# A nanobody against an archaeal CBS domain-containing protein

The nanobody covers a mixed surface on a CBS domain-containing protein from a Nitrososphaerota archaeon: a lysine-rich helix, an adjoining stretch of strands, and several loops bearing acidic side chains. The structures and binding effects described here are a prediction model's estimates, and none has been measured.

Target sequence: MSPEELVRDVMEENVQIIDLNANVKKGAAVMAKKGIGSLVVVQEGRAVGIVTERDLVSKIIADGLDPAKVLVRDIMSTPLITIQPDAKIAEAARLMNEYKIRRVVVTAADGSLAGIVTASDLARALAERKDYSDMTLNAIARASPEKGPYQ

Starting nanobody: QVQLVESGGGLVQTGGSLRLSCAASGRPFTLLAMGWFRQAPGKEREFVSSIDLQDDDTFYANSVKGRFTISRDNAKNTVYLQMNSLKAEDTAVYYCAAGIRYFEGRRNADEYDYWGQGTQVTVSS

The predicted pose of the binder on its target:
């Protein structure tokens, strides 16, 4: 199997977002309310970055900053690493390994936000199947050391 | 461009209920908010309700609190306005609005970037 599954087949379409001009306190509240560790940062309807719980810890809490006075744009990770929905999941895994990230934002050809795919999503999709590509499994196993920019 | 299409308007008696729907389509910008405004003849457009699509916080004009409920479909760019205990004063054209710019509160019409054509709600006694 699967020459095979496309990114759109495994991605999370219900992407959690935050505007780049929202303060970090609002971003943290969204993460807490939704039970998630990252948000896609948007500007005028388009994805421009990502902000994570690690960013909150390392850039706000560790520095003693007031999250109500810092904007998401000031701590977000840029540039955004993206993939199209019709790409293969092996390509998503390759990007995760190349850039040392655990998640890749999915954008359509016109730049619109379509979803997000994580190393866990890829692992879950492969675990639910009985045929694995050695190349795809190797890419997933090598993706996302704990120290990537999206941890 | 984003297109907003309202549905669900109509004629209803005082005390009745209607459910409005607004579907966003067209160019797929990520929306930050959707909301409802209304305009009665001879009056200015007024805020009814909105939902912040980042955290699902909802906001209501005082005149509709407890009677109207805004909600959305998480998988779709569609919002709903459940209107209960309708009064003659609720008679208006109801407009769906959507925004891609960030504003706290989301109560002012100029904070919204896209507008529907409106759907008539008429409440008769």
């Amino acid at each position: 199997m699967s020459p095979e599954e496309l990114v759109r087949d495994v991605m999370e379409e219900n992407v959690q977002i935050i505007d780049l001009n929202a303060n970090v306190k609002k971003g943290a509240a969204v993460m807490a309310k939704k039970g998630i560790g990252s948000l896609v940062v948007v500007q005028e309807g388009r994805a421009v970055g990502i902000v994570t719980e690690r960013d909150l810890v390392s850039k706000i809490i560790a520095d003693g900053l007031d999250p109500a006075k810092v904007l998401v744009r000031d701590i977000m990770s840029t540039p955004l690493i993206t993939i199209q929905p019709d790409a293969k999941i092996a390509e998503a895994a390759r990007l995760m390994n190349e850039y040392k990230i655990r998640r890749v934002v999915v954008t359509a050809a016109d730049g619109s936000l379509a979803g997000i795919v994580t190393a866990s999503d890829l692992a879950r999709a492969l675990a639910e199947r009985k045929d694995y590509s050695d190349m795809t499994l190797n890419a997933i196993a090598r993706a996302s050391p704990e120290k990537g920019p999206y941890q | 461009q984003v297109q907003l299409v309202e549905s669900g308007g109509g004629l209803v008696q005082t005390g009745g209920s209607l459910r409005l729907s607004c579907a966003a389509s067209g160019r797929p910008f990520t929306l930050l908010a959707m909301g409802w405004f209304r305009q009665a003849p001879g009056k200015e457009r007024e805020f009814v309700s909105s939902i912040d699509l980042q955290d699902d916080d909802t906001f209501y004009a005082n005149s509709v609190k407890g009677r109207f409920t805004i909600s959305r479909d998480n998988a779709k760019n569609t919002v709903y306005l459940q209107m209960n205990s309708l009064k003659a004063e609720d008679t208006a054209v109801y407009y769906c609005a959507a925004g891609i710019r960030y504003f706290e509160g989301r109560r002012n019409a100029d904070e919204y970037d896209y507008w529907g054509q409106g759907t008539q709600v008429t409440v008769s006694s």

Numbering runs sequentially along each chain rather than following an antibody scheme. The binder's CDR2 faces the target's helical Lys26, Lys33 and Lys34. CDR1 crosses the target's Ile17, Asp19 and Val42 to reach Gly45 and Arg46, while CDR3 lies against its Glu44 and the region around Ala22. Every change is made in the binder, and each design is compared with the reference, the best design up to that point.

## Around the target's Gly45 loop

Should the binder carry p.Phe29Leu and p.Ile100Phe, its predicted affinity falls, so the starting design remains the reference. Leu29 rests on the target's Gly45 and Arg46 just as phenylalanine does. Phe100 keeps the target's Glu44 but loses the contact that isoleucine makes with Gly45. The ring may fit this loop less closely, though the two changes cannot be separated.

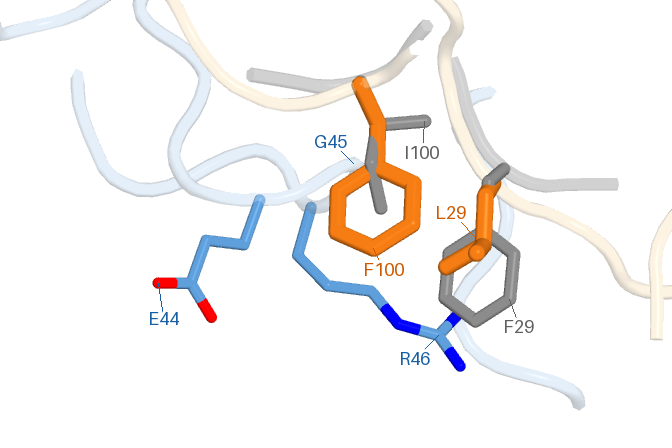
p.Phe29Leu and p.Ile100Phe beside Glu44, Gly45 and Arg46, with old side chains gray, new ones orange and target residues blue. In every panel, a dashed line is a polar contact in that particular model; the discussion ignores those that don't recur across predictions.

Grafting p.Pro28Ile onto the reference greatly loosens its modelled grip, and the change is dropped. Pro28 lies against the target's Asp110 and Ser112, whereas isoleucine finds no lasting partner. The binder gains contacts with the target's Leu113, Ile17 and Lys33 elsewhere, but Phe29 leaves Gly45 and Thr30 leaves Ile17 and Val42. I suspect this wider shift of CDR1 is what costs.

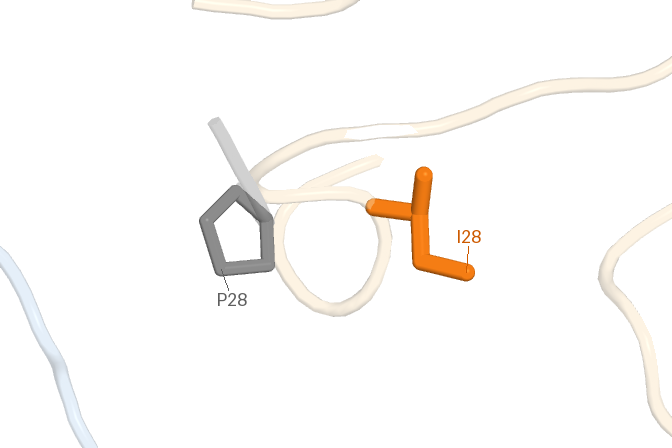
p.Pro28Ile, with the old binder laid onto the new pose and no target residue near enough to draw.

## The lysine helix and the flanking CDR1 contacts

The change p.Asp52Ser renders the binder far less sticky in the prediction and is not kept. Asp52 forms a salt bridge with the target's Lys26, and with serine the model cannot place the binder reliably. A neutral hydroxyl is probably a poor substitute for a carboxylate next to this lysine.

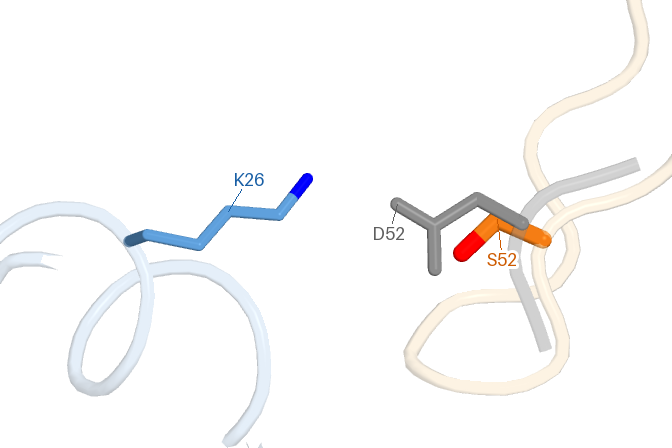
p.Asp52Ser beside the target's Lys26.

For the design with p.Pro28Lys and p.Leu32Val, the interface is predicted to bind better, and it becomes the reference. Lys28 gives up the target's Asp110 and Ser112, but its backbone hydrogen-bonds to Arg46, despite the two positive charges lying close. Val32 only grazes the target's Ile17, Asp19 and Val42, where leucine sits against Asp19, and the binder's Tyr102 loses Asn21. The new hydrogen bond may help, but neither change can be credited alone.

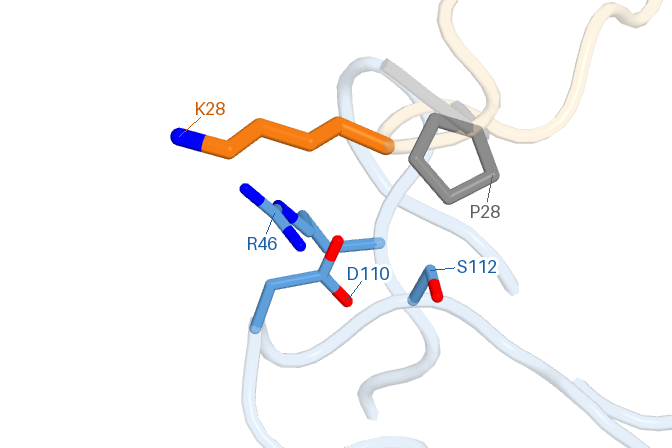
p.Pro28Lys with the target's Arg46, Asp110 and Ser112.

Assuming the binder acquires p.Asp55Tyr, the complex is expected to be much less stable, so the reference stands. Asp55 pairs with the target's Lys26, and its backbone hydrogen-bonds to Lys33. Tyrosine yields no dependable binding mode, plausibly because it removes a second negative charge from beside Lys26.

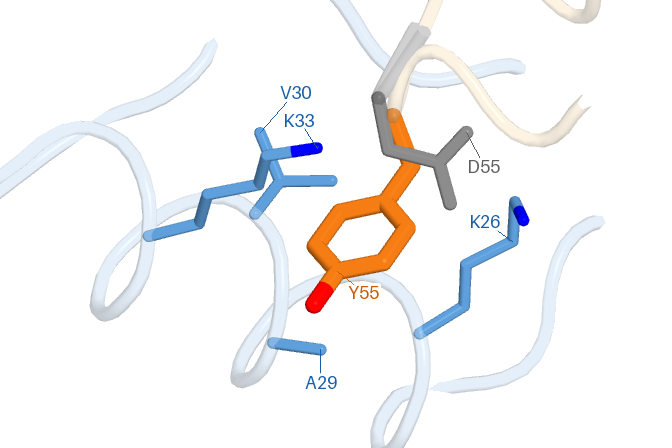
p.Asp55Tyr with the target's Lys26, Ala29, Val30 and Lys33.

Together, p.Asp55Gly and p.Tyr102Met are predicted to reduce affinity sharply, and both are discarded. Glycine cannot make the salt bridge to the target's Lys26, and methionine replaces a ring that spreads over its Asp19, Ala22 and Lys26. Again the placement is uncertain. Losing the charge at 55 would account for both designs at that position, which leaves methionine's share unknown.

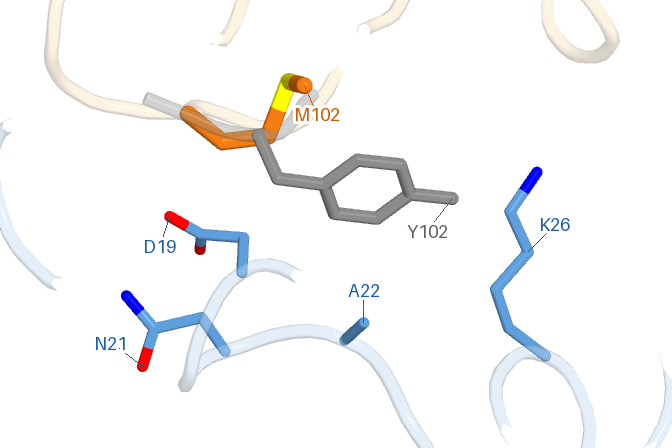
p.Tyr102Met with the target's Asp19, Asn21, Ala22 and Lys26.

If the binder carries p.Gln54Asp, its computed affinity drops steeply, and the reference is unchanged. Gln54 leans on the target's Ile18 and Lys26 and hydrogen-bonds to the backbone of Asp19. With aspartate the binder adopts a different pose, in which residue 54 forms a salt bridge with the target's Lys34 and a backbone hydrogen bond to Lys33. Extra negative charge apparently cannot replace the longer, neutral amide, even near a basic helix.

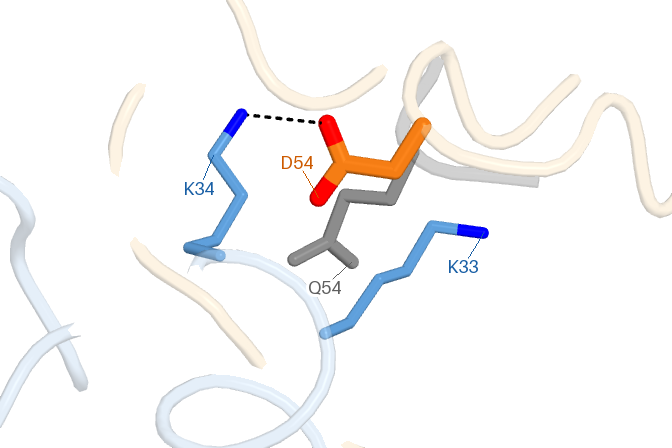
p.Gln54Asp with the target's Lys33 and Lys34, the old binder laid onto the new pose.

## The strand surface and its borders

Adding p.Ile100Tyr to the reference weakens its predicted hold considerably, and isoleucine stays. Both side chains touch the target's Glu44 and Gly45, while the binder's Tyr102 trades Lys26 for Asn21. These small differences do not explain so large a loss, although this is the second design with a ring at 100 to fare worse.

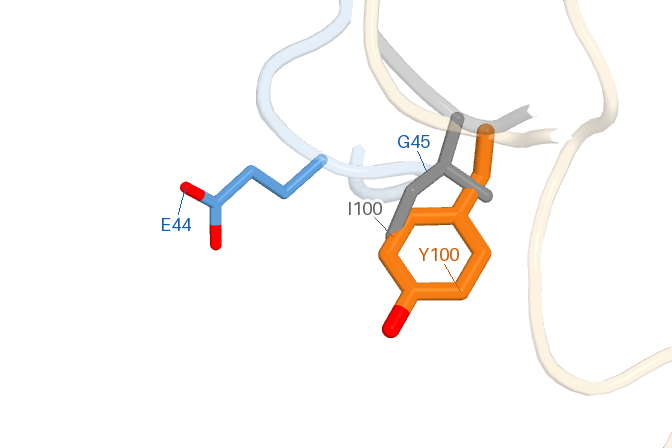
p.Ile100Tyr against the target's Glu44 and Gly45.

With p.Val32Ile the modelled binder becomes stickier toward the target, and this design is the new reference. Valine only brushes the target's Ile17, Asp19 and Val42, whereas isoleucine settles against Asp19, and the binder's Tyr102 regains Asn21. The extra carbon seems to close a small gap while preserving the branching next to the backbone.

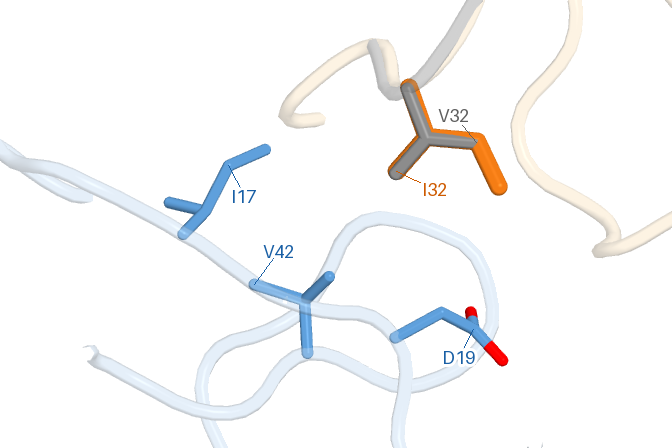
p.Val32Ile with the target's Ile17, Asp19 and Val42.

For the design combining p.Lys28Tyr and p.Gln54Val, predicted binding is far worse, and neither change is kept. In the reference, Lys28 now lies along the target's Arg46, and Gln54 still reaches Ile18, Lys26 and the Asp19 backbone. The new design has no trustworthy pose. Valine's side chain cannot hydrogen-bond, which fits the result with aspartate at 54, but the tyrosine could also be responsible.

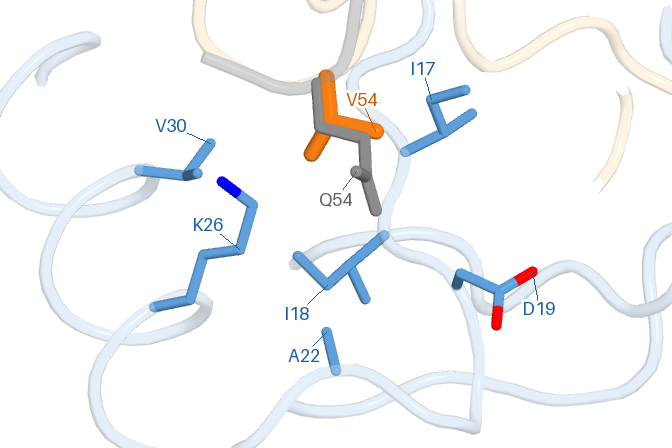
p.Gln54Val near the target's Ile18, Asp19 and Lys26, with the variant laid onto the earlier design's pose.

Assuming the binder takes on p.Thr30Ser, the modelled complex is less stable, so threonine is retained. Both residues touch the target's Gly45 and share a backbone-to-backbone hydrogen bond with it, but only threonine also meets Ile17 and Val42. The side chains differ by one methyl group, which presumably supplies that hydrophobic contact.

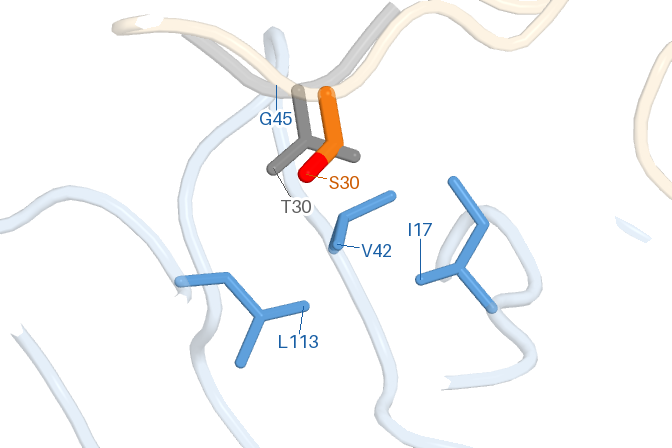
p.Thr30Ser with the target's Ile17, Val42, Gly45 and Leu113.

The pair p.Thr30Asp and p.Asp56Thr is predicted to be strongly affinity-reducing and is set aside. The model finds no convincing placement for it. Aspartate brings a charge to the position facing the target's hydrophobic Ile17 and Val42, while threonine at 56 forfeits the salt bridge to Lys34. Either could be costly.

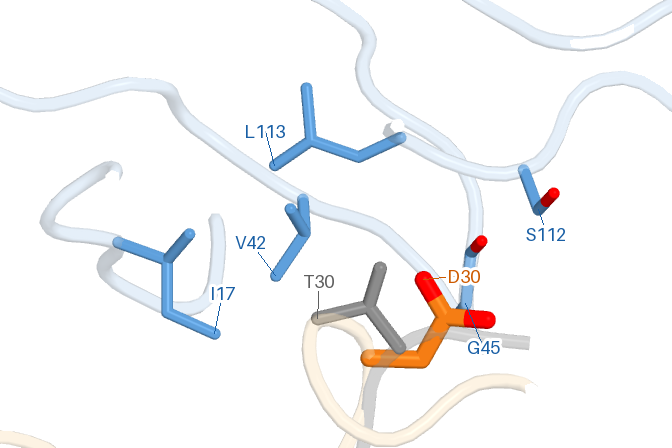
p.Thr30Asp with the target's Ile17, Val42, Gly45, Ser112 and Leu113.

Should the binder carry p.Thr30Arg and p.Tyr102Asn, its expected affinity falls a long way, and the reference holds. Arg30 keeps the target's Ile17 and the Gly45 hydrogen bond, touches Leu113, and hydrogen-bonds to the backbones of Val15 and Leu113, but it loses Val42. Asn102 merely skims the target's Asp19, Asn21 and Ala22, which tyrosine covers along with Lys26. The binder's Ile100 also leaves Gly45. The added hydrogen bonds seem not to repay the lost packing, though the blame cannot be divided.

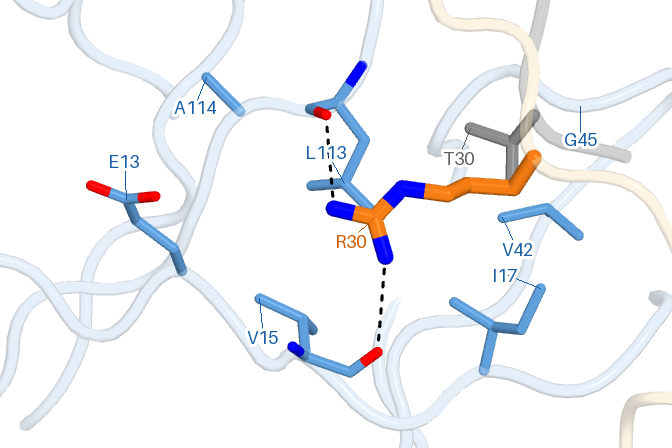
p.Thr30Arg among target residues including Val15, Ile17, Val42, Gly45 and Leu113.

## CDR1 and CDR3 along the target's loops and strands

Grafting p.Arg27Leu onto the reference leaves its predicted grip about the same, and the change is not adopted. Arginine and leucine both make only glancing contact with the target's Ser112, so this side chain probably contributes little.

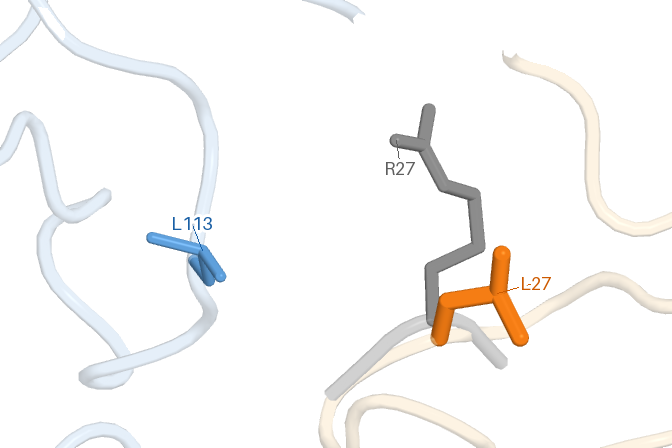
p.Arg27Leu near the target's Leu113.

In the model, p.Ile100Arg makes the binder much less sticky, and the reference is kept. Arginine forms a salt bridge with the target's Glu44, which the binder's Arg101 now also touches, but it loses isoleucine's contact with Gly45. Elsewhere Thr30, Gln54 and Tyr102 lose the target's Val42, Lys26 and Asn21, respectively. Like the rings, arginine is larger than isoleucine, and its bulk may unsettle the fit more than the charge pair helps.

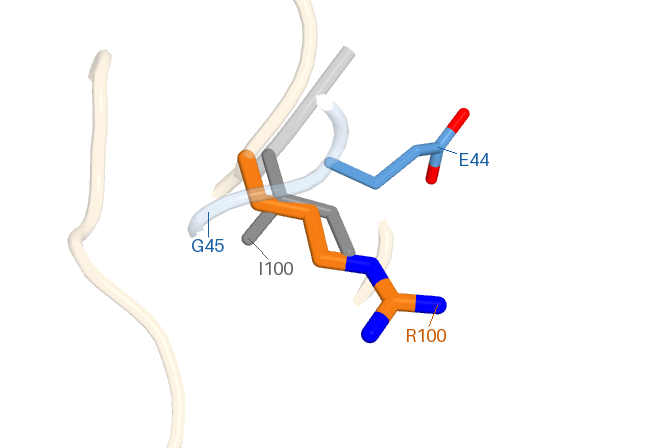
p.Ile100Arg against the target's Glu44 and Gly45.

For the design with p.Phe29Pro and p.Ile32Arg, the interface is computed to bind far worse, and both changes are dropped. In the reference, Phe29 covers the target's Gly45 and Arg46, and Ile32 meets Asp19; with the changes, no reliable pose emerges. Proline may distort CDR1, or arginine may be too long for its site despite the nearby acid.

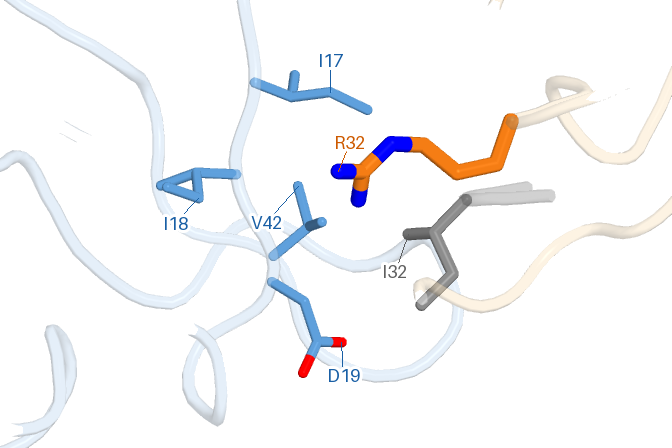
p.Ile32Arg with the target's Ile17, Ile18, Asp19 and Val42.

## What the target asks of a binder

The best design overall differs from the start by p.Pro28Lys and p.Leu32Ile. It is predicted to bind better than the starting nanobody, and its interface is modelled with confidence.

Final nanobody: QVQLVESGGGLVQTGGSLRLSCAASGRKFTLIAMGWFRQAPGKEREFVSSIDLQDDDTFYANSVKGRFTISRDNAKNTVYLQMNSLKAEDTAVYYCAAGIRYFEGRRNADEYDYWGQGTQVTVSS

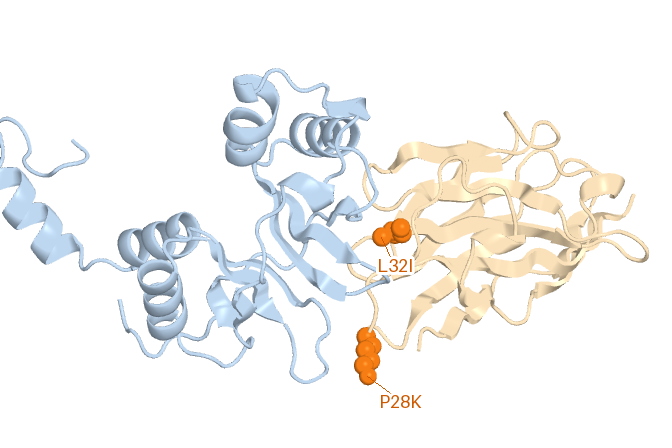
The whole final complex, with the target pale blue, the binder pale orange and side chains that differ from the start as orange spheres.

Against the helix, the predictions favor aspartates at binder positions 52 and 55 for the target's Lys26, and a neutral glutamine at 54 reaching the Asp19 backbone. Asp56 pairs with the target's Lys34, though it is never changed alone.

Across the strands and loops they favor compact, branched side chains: threonine at 30 for the target's Ile17, Val42 and Gly45, isoleucine over valine at 32 for Asp19, and isoleucine at 100 for Glu44 and Gly45. Lys28, Phe29 and Tyr102 belong to the best design, but the evidence for each comes from paired changes. Position 27 appears to tolerate leucine.

The predictions argue against stripping charge from 52 or 55, putting isoleucine at 28, shrinking Thr30 or enlarging Ile100. They also warn against adding a charge simply because an opposite one is near: at both 54 and 100, a new salt bridge comes with much weaker predicted binding.